Mutating a nanobody against a bacterial transferrin-binding protein B domain

The target is a bacterial transferrin-binding protein B C-lobe/N-lobe beta barrel domain-containing protein.

Target sequence: MKQFITIMLAILLCCGCSGGSEFVAETGPFNGGFTNENGESIGAFSFTVINNVLQGTGVINHNGDNITVTISAALSGKVINGQVNNSTFGAGPLWGTFDNVSYAEGGFTFTGNAGVATTTGTWSAAIP

Starting nanobody, numbered sequentially along the chain: QVKLQESGGGLVQPGGSLRLSCASSVPISSFFRMGWYRQAPGKQRELVAGISVFGYTFYADSVKGRFTISRDDAKNTVFLQMNSLTTEDTAVYYCNARQRRGGSAIDYWGQGTQVTVSS

Predicted structure:
């Protein structure tokens, strides 16, 4: 009983050590922008990365209205999964990747709370 | 059809400079990011430098401070100014551009231009 538990714990610790170098993004601030599917600039934002959590604020133009949004995401290595959100006006997923420690890019959507149109686009961000 | 054409490669002595150009057949404002990659013999293609549609630049650590990427939207051209070249910079340099279509990123590549740094 105790011998099996010890062996299992040792195996788990060794498995955790077998990976490559862990990716650690720069803290920031990162400055970035949103584009729509036509390549037009529709907003700007900034974020910081602390403990694999991306947090930021910005503006998205949605249906002609400039909407202040929060940006929050979890990092898993270089992979970004999160959202853009304004509790009054809408929300949607934000996803992407870091190409290196100082640059990231991806896609997003923003859907209005009133069931109106969805804005779909691209984002990119870098350390100045 | 999107076509990217590199120019400006060649032979240069260590410590020298070259300027690469990448001309696009479409407005470069239609790409959310353009960049330069390089591939030395027997190595994988690696990022050198990039520039977003917003003008934000990023660089590989090995070229920071020596290389400068820039864009000229009026000429539909992206440039890579390469200074203080060493033999480690010898590679084929490829222009890259990215668009997003229906949620997916699409990459376009040039045919490449050879840069050789040799005494």
């Amino acid at each position: 009983m105790k011998q099996f538990i010890t062996i299992m714990l040792a195996i788990l610790l060794c498995c955790g050590c077998s990976g490559g170098s862990e990716f650690v993004a720069e803290t920031g601030p990162f400055n970035g922008g949103f584009t729509n599917e036509n390549g037009e600039s529709i907003g700007a934002f900034s974020f910081t990365v602390i403990n694999n959590v991306l947090q930021g604020t910005g503006v998205i133009n949605h249906n002609g209205d400039n909407i202040t949004v929060t940006i929050s995401a979890a990092l898993s290595g270089k992979v970004i999964n999160g959202q853009v959100n304004n509790s009054t006006f809408g929300a949607g997923p934000l996803w992407g990747t870091f190409d290196n420690v100082s640059y990231a890019e991806g896609g997003f959507t923003f859907t209005g709370n009133a069931g109106v149109a969805t804005t779909t686009g691209t984002w990119s961000a870098a350390i100045p | 059809q999107v076509k990217l054409q590199e120019s400006g490669g060649g032979l240069v002595q260590p410590g020298g400079s070259l300027r690469l150009s990448c001309a696009s057949s479409v407005p470069i404002s239609s790409f959310f990011r353009m960049g330069w990659y390089r591939q030395a013999p027997g190595k994988q293609r690696e990022l050198v430098a990039g520039i977003s549609v917003f003008g934000y630049t990023f660089y590989a650590d090995s070229v920071k401070g020596r290389f400068t990427i820039s864009r000229d939207d009026a000429k539909n051209t992206v440039f890579l100014q390469m200074n203080s070249l060493t033999t480690e910079d010898t590679a084929v340099y490829y222009c890259n551009a990215r668009q997003r279509r229906g949620g997916s990123a699409i990459d376009y590549w040039g045919q490449g231009t050879q840069v050789t740094v040799s005494s």

All structures and outcomes here come from computational predictions of the binding interface, not from measurements.

Q: Binder Phe31, in CDR1, has no lasting contact with the target. Does F31L compromise recognition?

A: No, predicted recognition improves, and this variant becomes the parent sequence. Leu31 makes no lasting contact either, but binder Phe32 now packs against target Trp123 and Ser124, and binder Arg100 against target Glu105. The smaller side chain may help indirectly, by letting its neighbours settle.

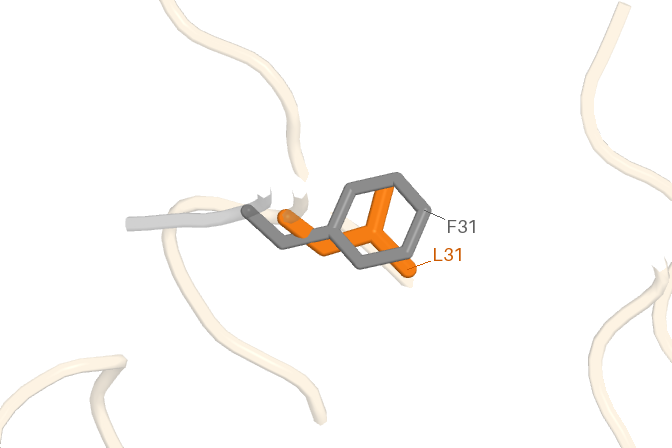
F31L, with the old side chain gray and the new one orange; target residues, blue in other close-ups, are too distant to appear. Throughout, dashed lines are the polar contacts of just the one model drawn; a bond that most other predictions lack is treated as absent in the text.

Q: Binder Arg101, in CDR3, has no steady partner on the target. How does R101L change affinity?

A: Predicted affinity stays about the same, so the parent sequence is kept. Leu101 finds no partner either, which may be why losing the charge matters little.

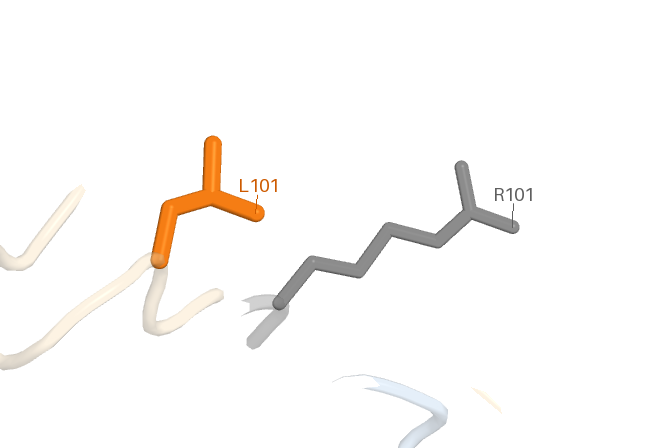
R101L, with no target residue near enough to be drawn.

Q: Binder Phe32 lies against target Glu105, Thr122, Trp123 and Ser124, while Ser52, in CDR2, grazes target Tyr103 and Ser124. Could you say whether F32L+S52N is favourable for binding?

A: No, it is predicted to be unfavourable and is dropped. Asn52 packs against target Tyr103 and hydrogen-bonds to Ser124, but Leu32 only brushes Thr122. Binder Arg100 also trades its salt bridge with target Glu105 for hydrogen bonds to Thr35, Thr122 and the Asn36 backbone. The new polar contacts may not repay the lost ring and charge pair, though the mutations cannot be judged separately.

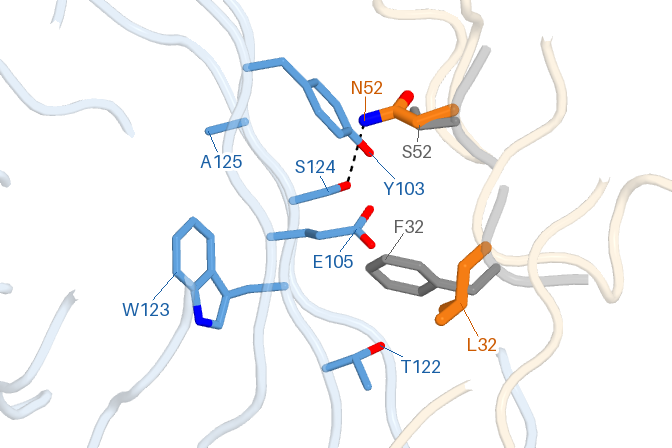
F32L+S52N among target residues including Tyr103, Glu105, Thr122, Trp123 and Ser124.

Q: Binder Ser52 still only skims target Tyr103 and Ser124. Is the S52T variant likely to gain or lose affinity?

A: It is predicted to gain affinity and becomes the parent sequence. Thr52 packs against target Tyr103, binder Arg33 gains a hydrogen bond to that tyrosine, and binder Phe58 reaches target Ala126. Threonine's extra methyl group plausibly fills a small gap, and the gain comes despite binder Asp61 approaching the similarly charged target Glu26.

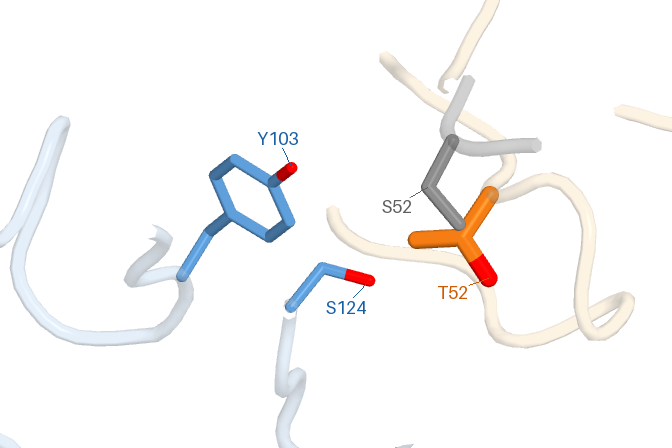
S52T beside target Tyr103 and Ser124.

Q: Binder Phe54, in CDR2, covers target Gly33, Phe34, Thr35 and Ser41. Arg100, in CDR3, forms a salt bridge with target Glu105 and rests on Thr122. With F54R+R100H, does the binder become less sticky?

A: Yes, it is predicted to be far less sticky, and the parent sequence stays. The variant cannot be placed reliably on the target, so its contacts are unknown. Arginine may suit the ring's uncharged patch poorly, and the shorter, mostly neutral histidine is unlikely to keep the salt bridge. Either could be responsible.

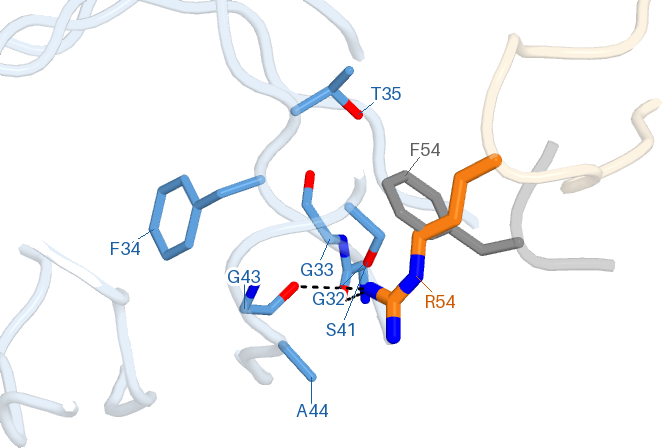
F54R with nearby target residues, including Gly33, Phe34, Thr35 and Ser41.

Q: In the binder's CDR2, Tyr56 rests on target Asn31 and Gly32, Phe58 on target Tyr103 and Ala126, and Tyr59 lightly touches target Asn100 and Ser102. Does Y56L+F58L+Y59R compromise recognition?

A: Yes, predicted recognition is severely compromised, and the variant is discarded. Leu56 shifts to target Ala125 and Ala126, Leu58 keeps only Tyr103, and Arg59 makes a backbone hydrogen bond to Asn100. Binder Arg33 loses its hydrogen bond to target Tyr103, and binder Lys64 its salt bridge with target Glu26, although binder Asp61 no longer crowds that glutamate. The leucines may be unable to replace the broad aromatic surfaces.

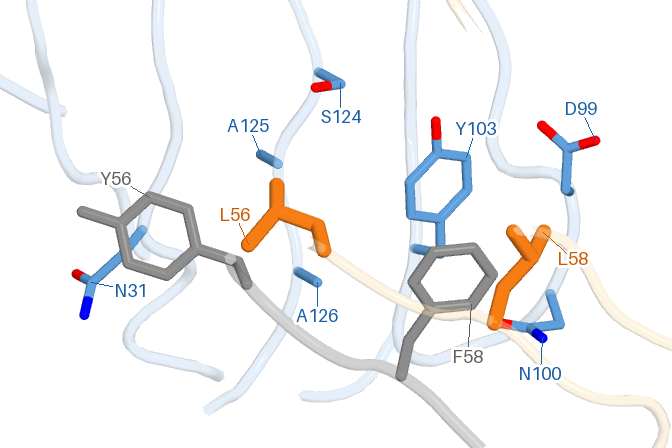
Y56L+F58L near target residues including Asn31, Tyr103, Ala125 and Ala126.

Q: Binder Phe58 spans target Tyr103 and Ala126. How does F58I alone change affinity?

A: It lowers predicted affinity sharply and is not kept. No dependable binding arrangement emerges. Since isoleucine is also hydrophobic, the position probably needs the flat shape or reach of the ring.

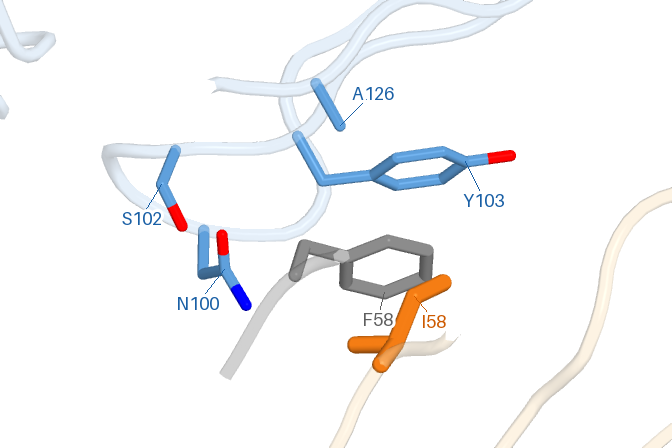
F58I with target Asn100, Ser102, Tyr103 and Ala126.

Q: Binder Thr52 sits against target Tyr103, and binder Phe54 against target Gly33, Phe34, Thr35 and Ser41. Could you say whether T52Q+F54L is a favourable change?

A: No, it is computed to be strongly unfavourable, so the parent sequence stands. Gln52 leaves target Tyr103 to pack and hydrogen-bond with Ser124, while Leu54 loses target Phe34. Some contacts appear elsewhere, but binder Phe58 loses target Ala126 and binder Lys64 its salt bridge with target Glu26. The longer glutamine, the missing ring or both may shift how CDR2 sits.

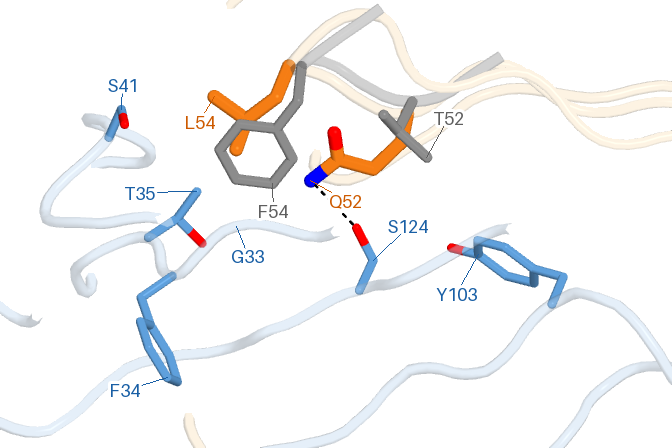
T52Q+F54L with target Gly33, Phe34, Thr35, Ser41, Tyr103 and Ser124.

Q: Binder Arg101 now brushes target Glu37, Asn38 and Gly39. Is the R101K variant likely to gain or lose affinity?

A: Likely neither: predicted affinity holds, and the parent sequence is unchanged. Lys101 keeps the positive charge and just reaches target Glu37, so one marginal contact seems to replace another.

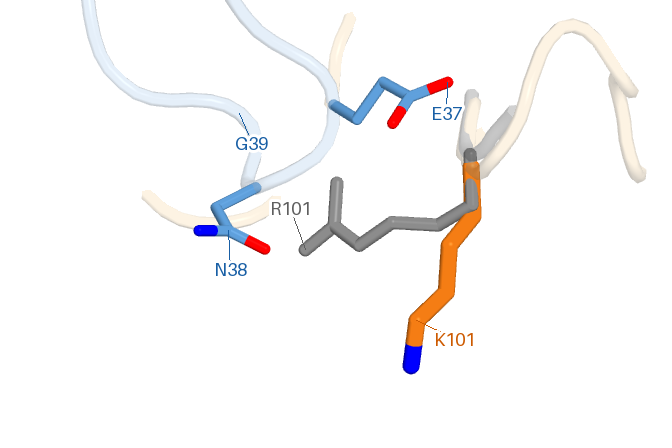
R101K next to target Glu37, Asn38 and Gly39.

Q: Binder Arg101 skims that same target loop, while Ala105, also in CDR3, has no stable target contact. With R101L+A105T, does the binder become less sticky?

A: No, it is predicted to become stickier, and both mutations enter the parent sequence. Leu101 packs against target Asn38, and binder Gly102 forms a hydrogen bond with target Glu37, backbone to backbone. Thr105 has no steady partner. CDR3 seems to lie more snugly along the loop, but R101L alone is neutral in an earlier parent, so the gain may depend on Thr105 or on the intervening S52T.

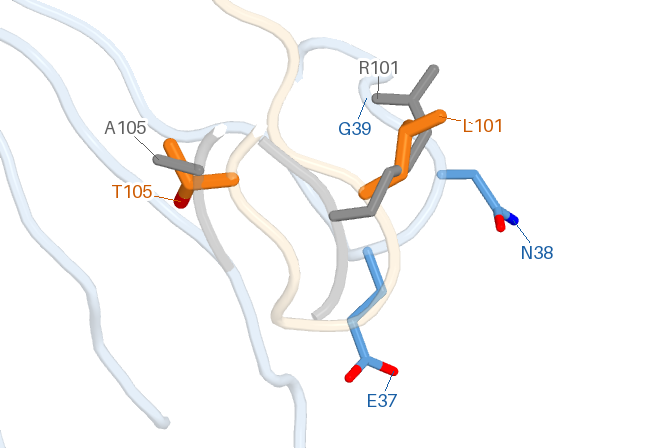
R101L+A105T, shown with target Glu37, Asn38 and Gly39.

Q: Binder Phe58 contacts target Tyr103 and Ala126, binder Tyr59 grazes target Asn100 and Ser102, and binder Arg100 engages target Glu105 and Thr122. Does F58L+Y59F+R100T compromise recognition?

A: Yes, modelled recognition suffers greatly, and the variant is set aside. Its placement is too uncertain to read contacts from. Removing the ring at 58 and the charge at 100 are both plausible causes, while the effect of losing the hydroxyl at 59 is unknown.

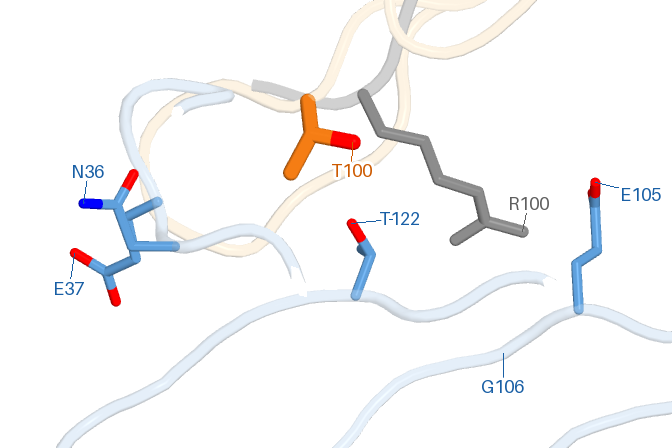
R100T near target residues including Glu37, Glu105 and Thr122.

Q: In the binder's CDR2, Val53 just reaches target Thr35, and Phe54 covers target Gly33, Phe34, Thr35 and Ser41. Ser104, in CDR3, has no lasting contact. How does V53F+F54A+S104K change affinity?

A: It raises predicted affinity, and the variant becomes the parent sequence. Phe53 takes over the patch that Phe54 covered, while Ala54 and Lys104 make no steady contact. Binder Phe58 also packs against target Ser102, and binder Lys64 hydrogen-bonds to it. The ring may fit better from the neighbouring position, though no single mutation can be credited.

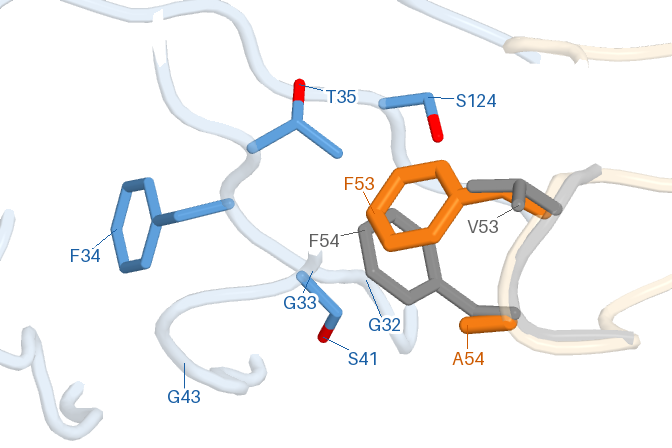
V53F+F54A among target residues including Gly33, Phe34, Thr35 and Ser41.

Q: Binder Phe58 now rests on target Ser102, Tyr103 and Ala126. Could you say whether F58P is favourable for binding?

A: No, it is predicted to be highly unfavourable and is dropped. No trustworthy model of the complex results. Proline removes the aromatic ring and may also distort the backbone, though the isoleucine variant suggests that losing the ring is enough.

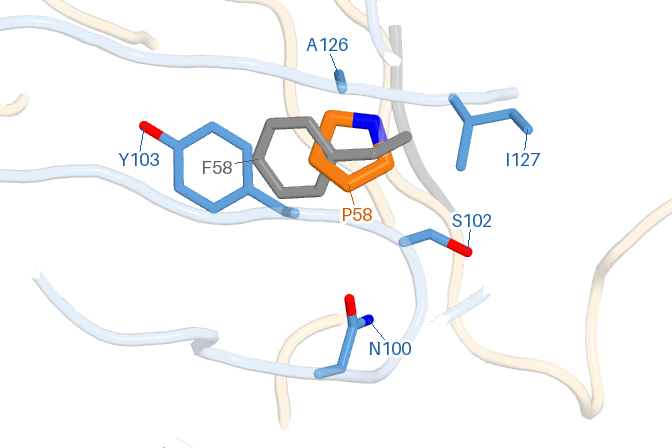
F58P laid onto the parent's pose, with target residues including Ser102, Tyr103 and Ala126.

Q: Binder Phe32 lies on target Glu105 and Thr122 through Ser124. Its CDR1 neighbour Arg33 forms salt bridges with target Asp99 and Glu105, and packs and hydrogen-bonds with Tyr103. Binder Arg100 engages target Glu105 and Thr122. Is F32Y+R33K+R100L likely to gain or lose affinity?

A: It is expected to lose a great deal, so the parent sequence remains. The binder's position becomes too uncertain to assign contacts. Leucine cannot form a salt bridge, lysine lacks arginine's broad hydrogen-bonding head, and tyrosine adds a hydroxyl that needs room, so any of them may contribute.

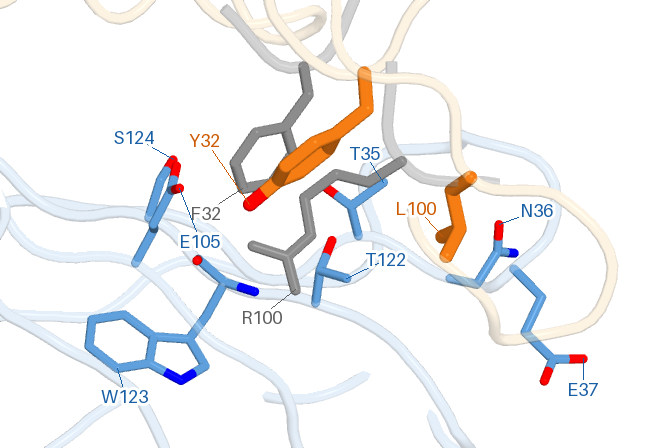
F32Y+R100L near target residues including Glu105, Thr122, Trp123 and Ser124.

Q: Binder Leu101 leans on target Asn38. With L101I, does the binder become less sticky?

A: No, it is predicted to be about equally sticky, and leucine stays. Ile101 also packs against target Asn38, suggesting that this loop contact tolerates either branching pattern.

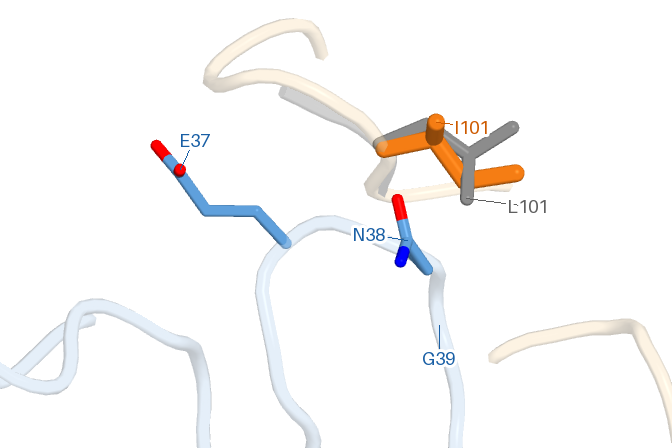
L101I beside target Glu37, Asn38 and Gly39.

Q: Binder Arg100 forms a salt bridge with target Glu105 and lies against Thr122. Does R100K compromise recognition?

A: No, predicted recognition is essentially unaffected, and the parent sequence is retained. Lys100 preserves both interactions, although binder Arg33 loses its hydrogen bond to target Tyr103. A long, positively charged side chain appears sufficient here.

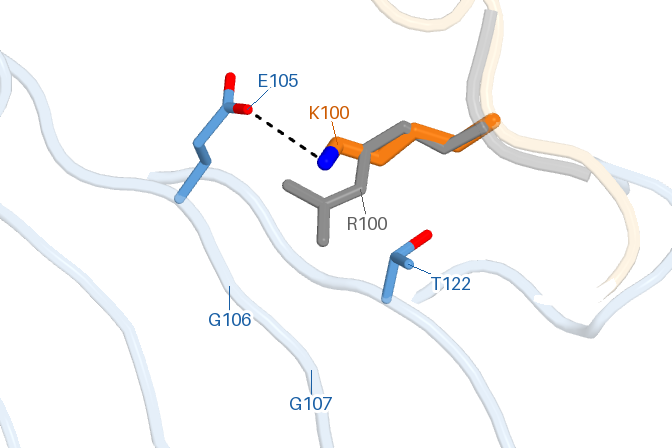
R100K with target Glu105, Gly106, Gly107 and Thr122.

The best design carries F31L+S52T+V53F+F54A+R101L+S104K+A105T. It is predicted to bind far better than the starting nanobody, with a confidently modelled interface.

Final sequence: QVKLQESGGGLVQPGGSLRLSCASSVPISSLFRMGWYRQAPGKQRELVAGITFAGYTFYADSVKGRFTISRDDAKNTVFLQMNSLTTEDTAVYYCNARQRLGGKTIDYWGQGTQVTVSS

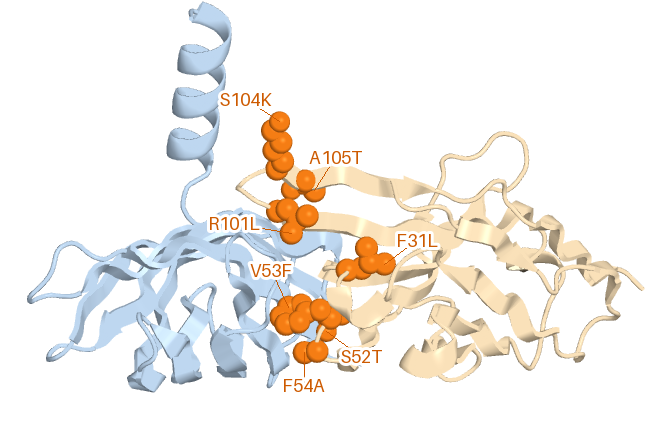
The whole final complex, with the target pale blue, the binder pale orange and the side chains that differ from the start as orange spheres.

Against this target, the predictions favour aromatic rings over the strands and positive charges near the acidic residues. The clearest case is binder Phe58, on target Ser102, Tyr103 and Ala126: every variant replacing it fares far worse. A phenylalanine also suits the target patch of Gly33, Phe34, Thr35 and Ser41, supplied from binder position 54 or, in the best design, 53. Binder Phe32, on target Thr122 through Ser124, and binder Tyr56, on target Asn31 and Gly32, seem worth keeping, though neither is mutated alone.

Binder Arg33, Arg98 and Arg100 all pair with target Glu105, and Arg33 also with target Asp99. Lysine serves about as well at binder position 100. Threonine is favoured at 52, against target Tyr103, and leucine or isoleucine fits at 101, against target Asn38. Leucine at 31 helps without a steady contact of its own.

The predictions argue against replacing the interface rings with aliphatic side chains unless another ring takes over. They also discourage removing the charge at binder position 100 or putting asparagine or glutamine at 52, though that evidence comes only from combined mutations.